# Side-chain requirements of a helical minibinder at a mixed site on ribosomal protein uL10

The target is the large ribosomal subunit protein uL10 from Alphaproteobacteria, and the sequence shown may be only one domain of it. In the ribosome, uL10 forms the base of the stalk that carries copies of bL12.

Target, uL10: MDRSQKQVLITGLQNELKEASTVVVSHYAGLTANEMTRLRKQVRESGAQAQIVKNRVAKLAFAGTAFEGLADMMKGPTIIVFSADAVAAAKVTHNFAKENDALQLVGGSLNGVTLDVNGVQALATMPSLDELRAKLIGTISAPAQRLAQYTSEPASKLARVCKAKGEAA

Starting binder, 84 residues: SDYLQRQGQILLDKLESLRDAYRNNGLKMTEEQIQELESIMQELRDYLEEARKDPDLSREDARKTMQGFLFRYLQLKEEVMAAQ

Predicted starting complex, target first:
Amino acid sequence: MDRSQKQVLITGLQNELKEASTVVVSHYAGLTANEMTRLRKQVRESGAQAQIVKNRVAKLAFAGTAFEGLADMMKGPTIIVFSADAVAAAKVTHNFAKENDALQLVGGSLNGVTLDVNGVQALATMPSLDELRAKLIGTISAPAQRLAQYTSEPASKLARVCKAKGEAA
Amino acid sequence: SDYLQRQGQILLDKLESLRDAYRNNGLKMTEEQIQELESIMQELRDYLEEARKDPDLSREDARKTMQGFLFRYLQLKEEVMAAQ
């Protein structure tokens, strides 16, 4: 592998991570090919992406980004699962690891904060936006009235309201 | 360490973006939510300053503390967005 090929892989991973809020690192060494196929299917269905990369390429791709704290976790046979959604990557990886001991969580990162295994698990079990909205509707009608006040326009309207460059999902 | 300070600044930038959306772009927040936002920001700034001065701060303690700030931010943001 020459320097030019290595740089292409590094740049490619950096581009894929541009839209990511959450990255989860796991060890996959005990997974069979069938189990890996199931993991990749579940990851895709959750709106996340899974990628196996050489650890040195991943370390270099993380450098200078919000994910630079992950470099220390890139040891052994690792798979990264990442998503624009804050919880999707953590939830799918956690749920798969609960059913299959061969996938072992190592840690992760969300919005520039490095997470240990317990942090990834806590993120995976965090109430979703839909769950919070269901609780509010069940106790009062105010969220529904507020939604009627705000247009039903897509996420670009919410992005203007938040003016959040670092909240790209 | 330098990583902790950079992580802290990224989270402060996220909190500041939320506050700017409230002040300038019509995001609605309750008084309690505004107070929590400002409390997170101030406590995080104070923590990062203390961490800068403490050569004996363990990586594990720093990680747990930063996760605490992150989850307070996430919970606040989700509650604010759910109410829009």

The chemical problem is one of mixed character. The target offers a greasy surface built from L110, V113, L115, A122, L123, M126, L129 and L132, but polar and charged groups interrupt and border it: E68, N111, T114, D116 and R133. A binder has to cover the first group without stranding its own charges there, and satisfy the second without giving up packing. The starting binder approaches with two helices. Helix 1 brings Y3, R6, Q7, I10 and K14 towards E68, G112 and N111, while helix 3 lays M66, Q67, L70, F71 and L74 along the greasy surface, with E60 and R63 near D116.

No binding was measured here; both the structures and the effects described are computed by a structure prediction model. Each candidate below is compared with the reference, meaning the best design up to that point.

## 1. Candidate R63M

For the binder in complex with uL10, the R63M variant is predicted to be an affinity-enhancing change. Position 63 lies on helix 3 of the binder, where the arginine rests against the target's D116. The methionine keeps that contact and adds T114, while the modelled pose shifts and the binder's E60 no longer sits close to the like-charged D116. Relief of that repulsion may contribute. M63 enters the reference.

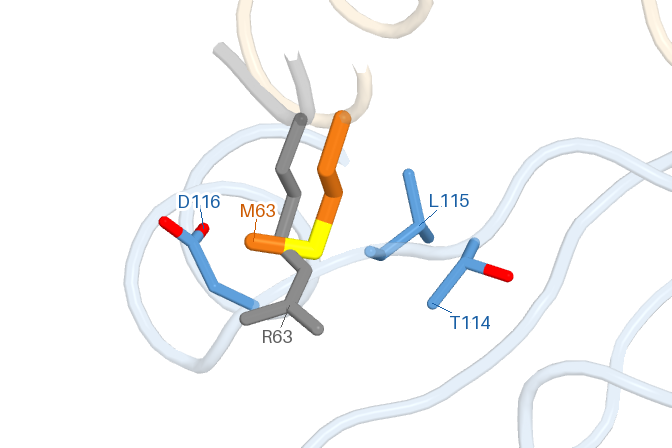
Close-up of R63M, with the old side chain gray, the new one orange and target residues T114, L115 and D116 blue. The close-ups each come from a single predicted structure, whose polar contacts are dashed; the description keeps to bonds found in a majority of the models.

## 2. Candidate M63K

Predicted affinity annotation (M63K): decline from the reference. This swap returns a positive charge to position 63. The methionine packs on T114 and D116 of the target; the lysine makes no lasting contact with it, even though the acidic D116 is nearby. The pose moves, and at the far end of helix 3 the binder's E78 loses its packing on L132. A plausible reading is that a charge here does not repay the lost nonpolar packing, which also fits the arginine seen earlier. The reference keeps M63.

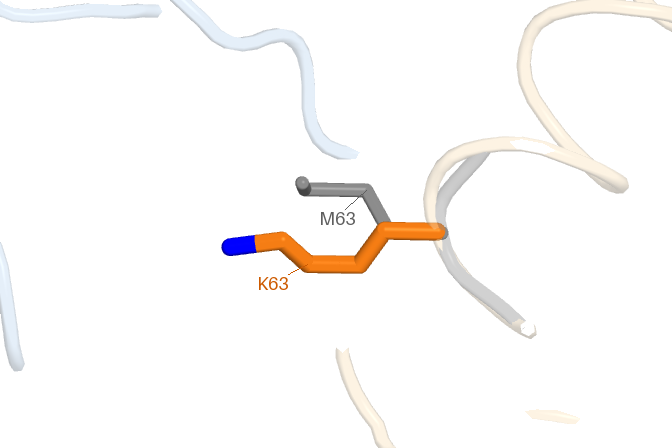
Close-up of M63K, with the old binder laid onto the new pose and no target residue near enough to be drawn.

## 3. Candidate L70F

Modelled in complex with uL10, the L70F variant is seemingly a much weaker binder. L70 sits mid-way along helix 3 and packs on the target's L110 and V113. With phenylalanine in its place, the model no longer settles on a reliable binding mode, so no new contacts can be read. Phenylalanine is just as greasy but bulkier, so size is the likelier difficulty. L70 stays in the reference.

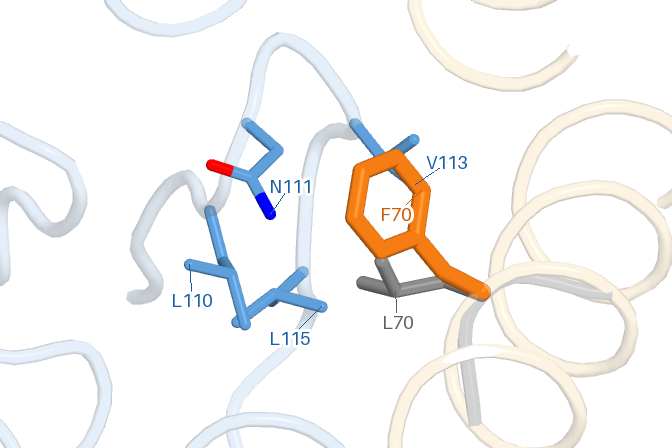
Close-up of L70F, with the variant laid onto the earlier design's pose and target residues L110, N111, V113 and L115 drawn.

## 4. Candidate M63L + M66F + L70Q + E78V

For the binder in complex with uL10, the combined M63L + M66F + L70Q + E78V variant is predicted to be a strongly affinity-reducing change. All four positions lie on helix 3. In the reference, M63 touches T114 and D116, M66 packs on V113, L70 covers L110 and V113, and E78 rests against L132. The variant yields no trustworthy pose, so none of these contacts can be followed into it. Trading L70 for a polar glutamine removes greasy surface facing L110 and V113, which may hurt, but the four swaps come together and the blame cannot be divided. None is carried forward.

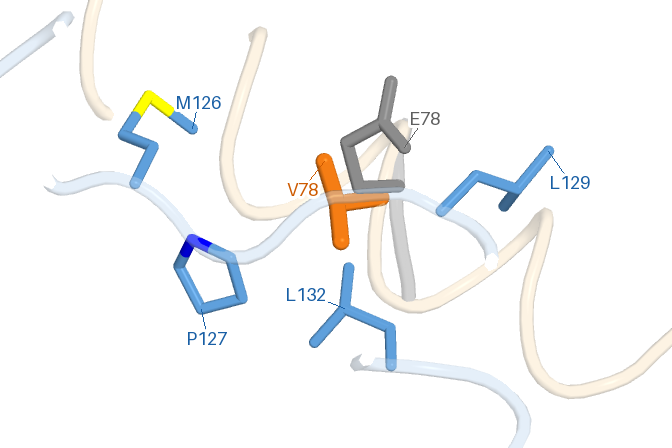
Close-up of E78V from the four-swap variant, laid onto the earlier design's pose, with target residues M126, P127, L129 and L132 drawn.

## 5. Candidate K14R

Predicted affinity annotation (K14R): large decline from the reference. K14 lies on helix 1 and packs on the target's N111. Arginine preserves the positive charge, yet the model loses confidence in where the binder sits. Charge therefore cannot account for the result. Arginine's larger head group might fit less well, but a single contact with N111 does not explain so large an effect. The reference retains K14.

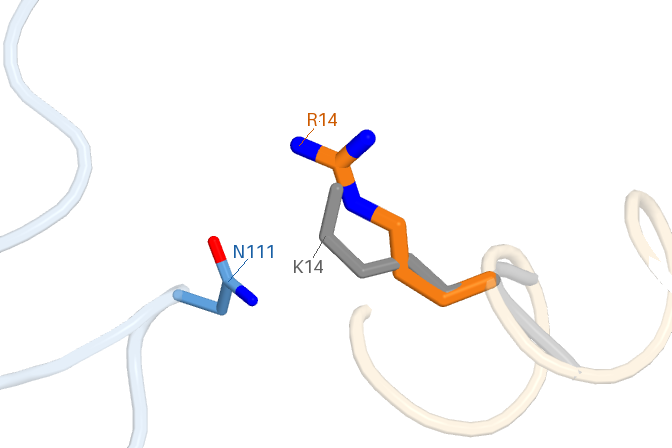
Close-up of K14R, with the variant laid onto the earlier design's pose and target residue N111 drawn.

## 6. Candidate Y3E

Modelled in complex with uL10, the Y3E variant is seemingly no different as a binder. Y3, near the start of helix 1, packs on E68 and G69, hydrogen-bonds to the backbone of A66 and G69, and also hydrogen-bonds to T114. Glutamate keeps only the bond to the backbone of G69. The pose shifts, and neighbors on the binder gain: Q7 bonds to T114 through both its backbone and its side chain, and L11 packs on V113. These gains may offset what the tyrosine gave. With no predicted advantage, the swap is not adopted, and Y3 remains.

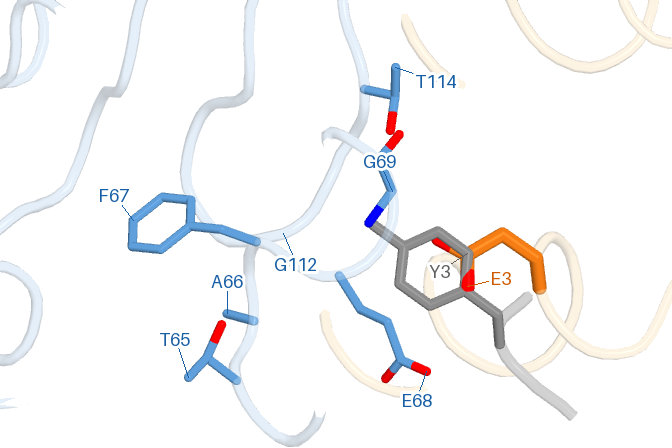
Close-up of Y3E, with target residues T65, A66, F67, E68, G69, G112 and T114 drawn.

## 7. Candidate K64F

For the binder in complex with uL10, the K64F variant is predicted to be a strongly affinity-reducing change. K64, on helix 3, only grazes the target's D116. Phenylalanine swaps a positive charge for a bulky aromatic ring beside that acid, and the model finds no dependable pose. Losing a favorable charge may matter, although so slight a contact does not explain the scale of the drop. K64 stays.

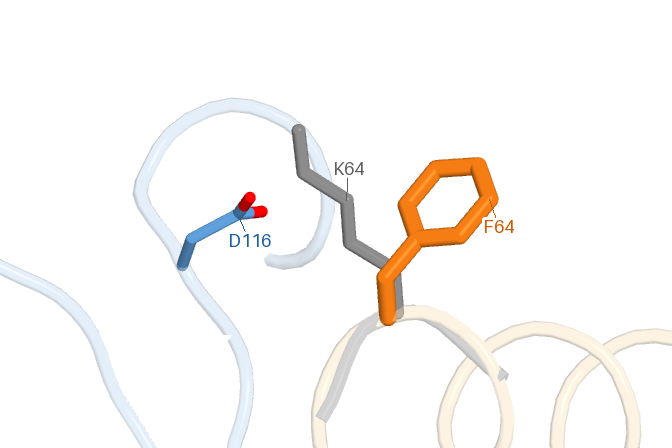
Close-up of K64F, with the variant laid onto the earlier design's pose and target residue D116 drawn.

## 8. Candidate L70Y

Predicted affinity annotation (L70Y): large decline from the reference. The leucine again starts from its packing on L110 and V113 of the target, and tyrosine, like phenylalanine before it, leaves the model without a convincing pose. Both aromatic rings are larger than leucine, so the shared result is consistent with limited room at this position. The reference still carries L70.

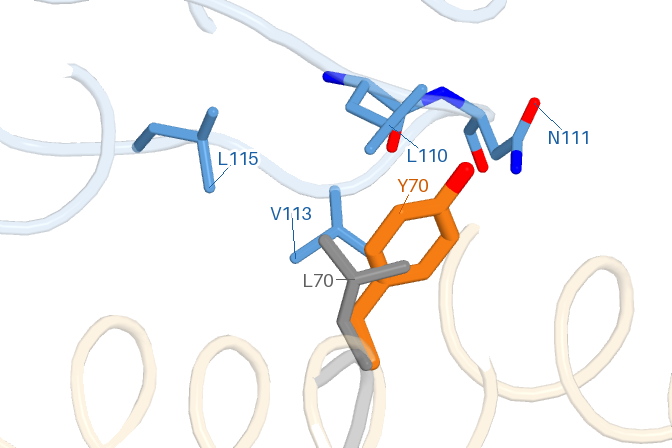
Close-up of L70Y, with the variant laid onto the earlier design's pose and target residues L110, N111, V113 and L115 drawn.

## 9. Candidate Y73V

Modelled in complex with uL10, the Y73V variant is seemingly a much weaker binder. Y73 sits on helix 3 with only a marginal contact to the target's N111. Valine is smaller and lacks both ring and hydroxyl, and the binding mode becomes uncertain. The interface contacts do not explain a loss of this size; the tyrosine may matter more within the binder itself. Y73 is retained.

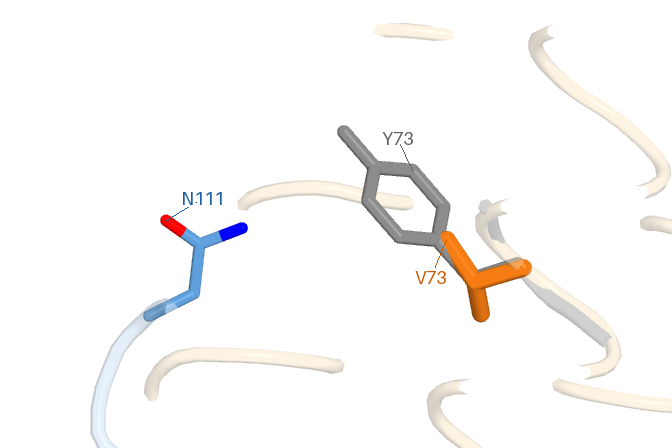
Close-up of Y73V, with the variant laid onto the earlier design's pose and target residue N111 drawn.

## 10. Candidate R6K + Q7E + K14Q + F71S

For the binder in complex with uL10, the combined R6K + Q7E + K14Q + F71S variant is predicted to be a strongly affinity-reducing change. Three swaps fall on helix 1: R6 forms a salt bridge with the target's E68, Q7 hydrogen-bonds to the backbone of G112, and K14 packs on N111. The fourth, on helix 3, replaces F71, which packs on A122 and L123. No reliable pose emerges for the variant. Exchanging a large aromatic for a small polar serine at a greasy patch is a plausible contributor, but the set does not isolate it. All four original residues stay.

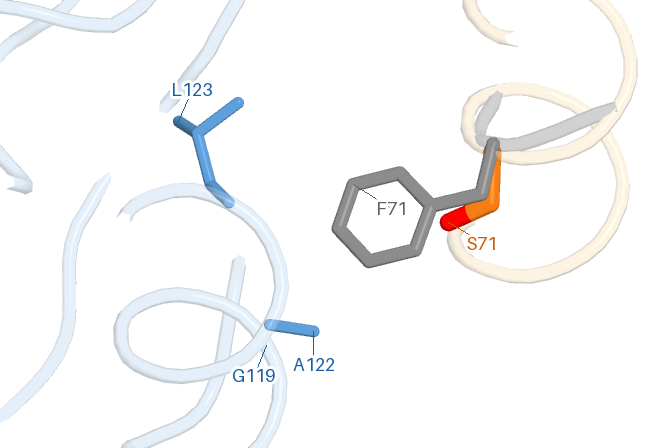
Close-up of F71S from the four-swap variant, laid onto the earlier design's pose, with target residues G119, A122 and L123 drawn.

## 11. Candidate L70A

Predicted affinity annotation (L70A): improvement over the reference. Alanine keeps the contact with the target's V113 and gives up the one with L110. The pose shifts, and two neighbors on helix 3 benefit: F71 now reaches L110, and L74 packs on A86. The smaller side chain may let the helix settle so that these larger neighbors do the covering, in keeping with the failure of both aromatic rings here. A70 joins M63 in the reference.

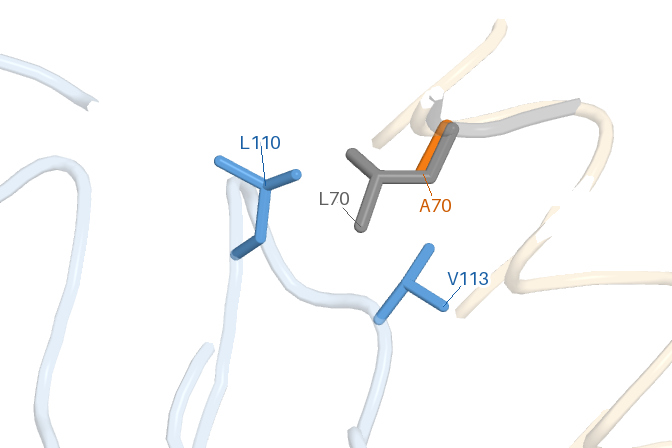
Close-up of L70A, with the old binder laid onto the new pose and target residues L110 and V113 drawn.

## 12. Candidate E78M

Modelled in complex with uL10, the E78M variant is seemingly a stronger binder. E78 lies towards the end of helix 3 and makes only faint contact with the target's L129 and L132. Methionine packs on both and adds S128. Replacing a charged group with a nonpolar one beside two leucines is a reasonable explanation. M78 is carried forward with M63 and A70.

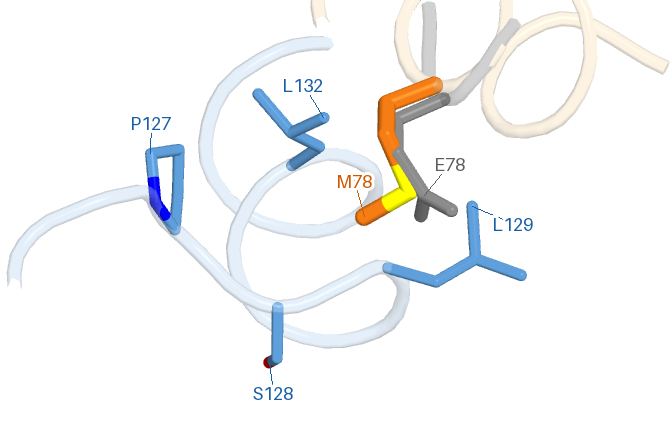
Close-up of E78M, with target residues P127, S128, L129 and L132 drawn.

## 13. Candidate E32I

For the binder in complex with uL10, the E32I variant is predicted to be an affinity-neutral change. E32 is on helix 2 and has no lasting contact with the target; nor does the isoleucine. Exchanging charge for greasy surface away from the modelled interface would be expected to matter little. E32 remains in the reference.

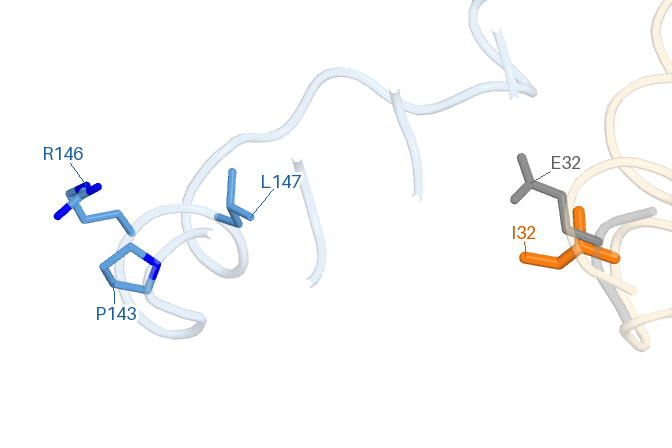
Close-up of E32I, with target residues P143, R146 and L147 drawn.

## 14. Candidate Y3I + N25D + M63I + M78N

Predicted affinity annotation (Y3I + N25D + M63I + M78N): improvement over the reference. On helix 1, I3 keeps packing on the target's E68 but loses G69 and the hydrogen bond to T114. D25, in a loop, touches nothing on the target, as N25 did before it. On helix 3, I63 packs on T114 as well as D116, while N78 retains only L129 of the three residues that M78 covers. Elsewhere, Q7 packs on G112 and hydrogen-bonds to T114, Q67 bonds to the backbone of D116, and M81 loses a backbone hydrogen bond to R133. The extra polar contacts may outweigh the losses, but the swaps arrive together and none can be credited alone. All four enter the reference, beside A70.

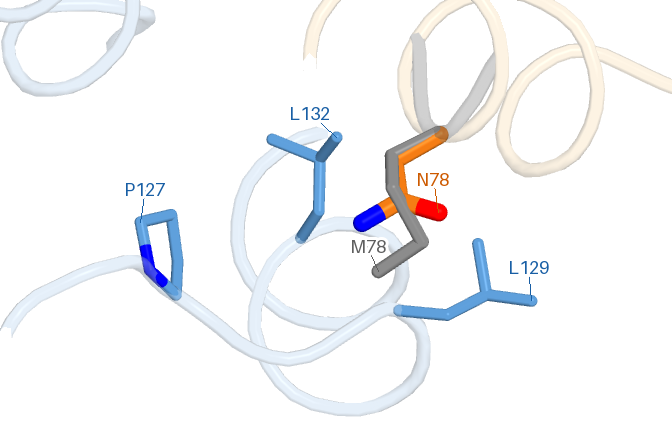
Close-up of M78N from the four-swap variant, with the old binder laid onto the new pose and target residues P127, L129 and L132 drawn.

## 15. Candidate L74E

Modelled in complex with uL10, the L74E variant is seemingly a much weaker binder. L74, on helix 3, packs on the target's A86, L110 and M126. Glutamate still touches A86 and M126 and gains a hydrogen bond to N111, but it loses L110 and the pose shifts. Placing a negative charge among nonpolar side chains is probably costly, and one new hydrogen bond does not appear to compensate. L74 stays.

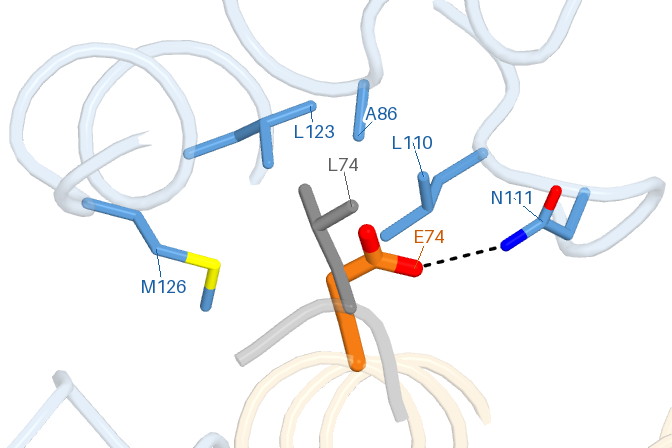
Close-up of L74E, with target residues A86, L110, N111, L123 and M126 drawn.

## 16. Candidate F69S

For the binder in complex with uL10, the F69S variant is predicted to be a strongly affinity-reducing change. F69 is on helix 3 but has no steady contact with the target, and neither does the serine. The pose nonetheless moves: the binder's I63 loses T114, and M81 picks up the target's L158. Direct contacts do not explain the result; losing a large aromatic may instead disturb the binder's own packing. The reference keeps F69.

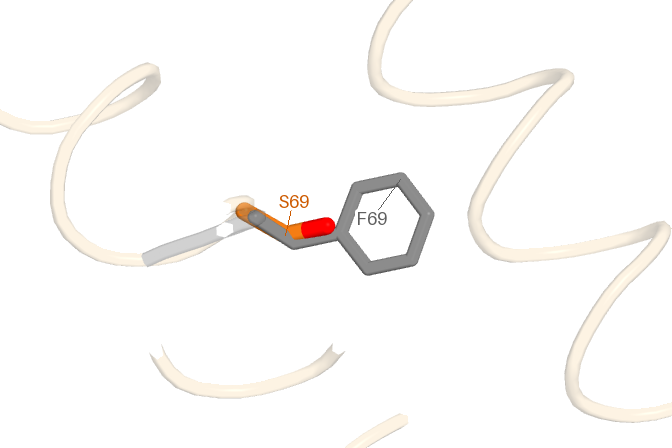
Close-up of F69S, with the old binder laid onto the new pose and no target residue near enough to be drawn.

## 17. Candidate L74I

Predicted affinity annotation (L74I): no real departure from the reference. Isoleucine matches leucine in size and greasiness, and it packs on the same three target residues, A86, L110 and M126. The binder's A70 also gains a contact with L110, with no clear effect on the prediction. The swap is not adopted, so L74 remains.

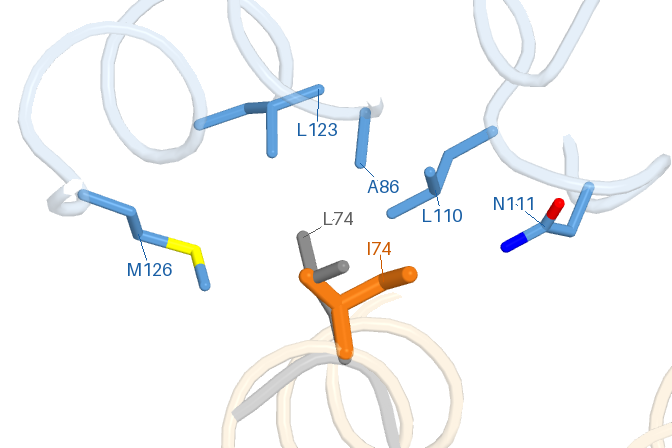
Close-up of L74I, with target residues A86, L110, N111, L123 and M126 drawn.

## The overall best design

The best design is the one reached at candidate 14. It differs from the starting binder by Y3I, N25D, R63I, L70A and E78N, and is predicted to be a far stronger binder than that start, with a confidently modelled interface.

Final binder: SDILQRQGQILLDKLESLRDAYRNDGLKMTEEQIQELESIMQELRDYLEEARKDPDLSREDAIKTMQGFAFRYLQLKNEVMAAQ

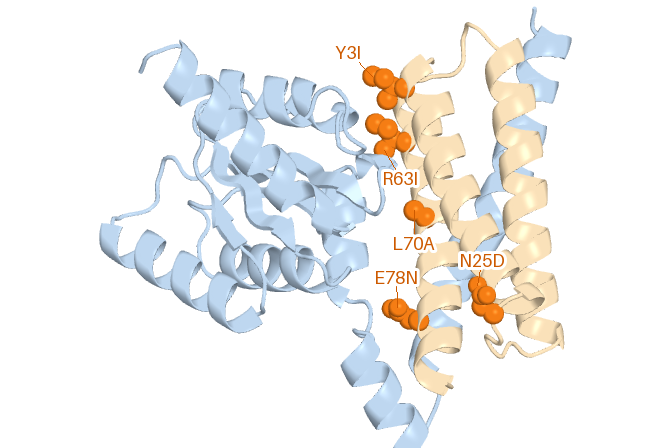
The whole final complex, with the target pale blue, the binder pale orange and the side chains that differ from the start shown as orange spheres.

## What this target wants from a binder

The predictions favor a helix 3 that is greasy where it faces the target and sparing in bulk at its center. Position 70 favors a small side chain: alanine improves on leucine, while phenylalanine and tyrosine each fail badly. Glutamine fails there too, but only among other swaps. Position 74 favors an aliphatic residue, with leucine and isoleucine equivalent and glutamate strongly disfavored. F71 covers L110, L115, G119, A122 and L123 in the final model, which argues for keeping a large aromatic, though its replacement was never tested alone.

Next to D116, position 63 favors methionine over either arginine or lysine, despite the acid. Isoleucine is also accepted there, but its own contribution is unknown, and leucine appears only in a failed combination. At position 78, near L129 and L132, methionine is favored over glutamate. Asparagine appears in the best design, but only as part of a group, so it is not shown to be better by itself.

Helix 1 supplies the polar half of the interface: R6 pairs with E68, Q7 hydrogen-bonds to T114, and K14 packs on N111. Keeping K14 is the safer course, since even arginine is predicted to be costly. Position 3 is more forgiving, tolerating glutamate alone and isoleucine in combination.

The main things to avoid are a negative charge at position 74, an aromatic ring at position 70, and the assumption that residues with little target contact are free to change. E32 tolerates isoleucine, but the swaps tested at K64, F69 and Y73 are all predicted to be severely damaging, for reasons the contacts do not fully reveal.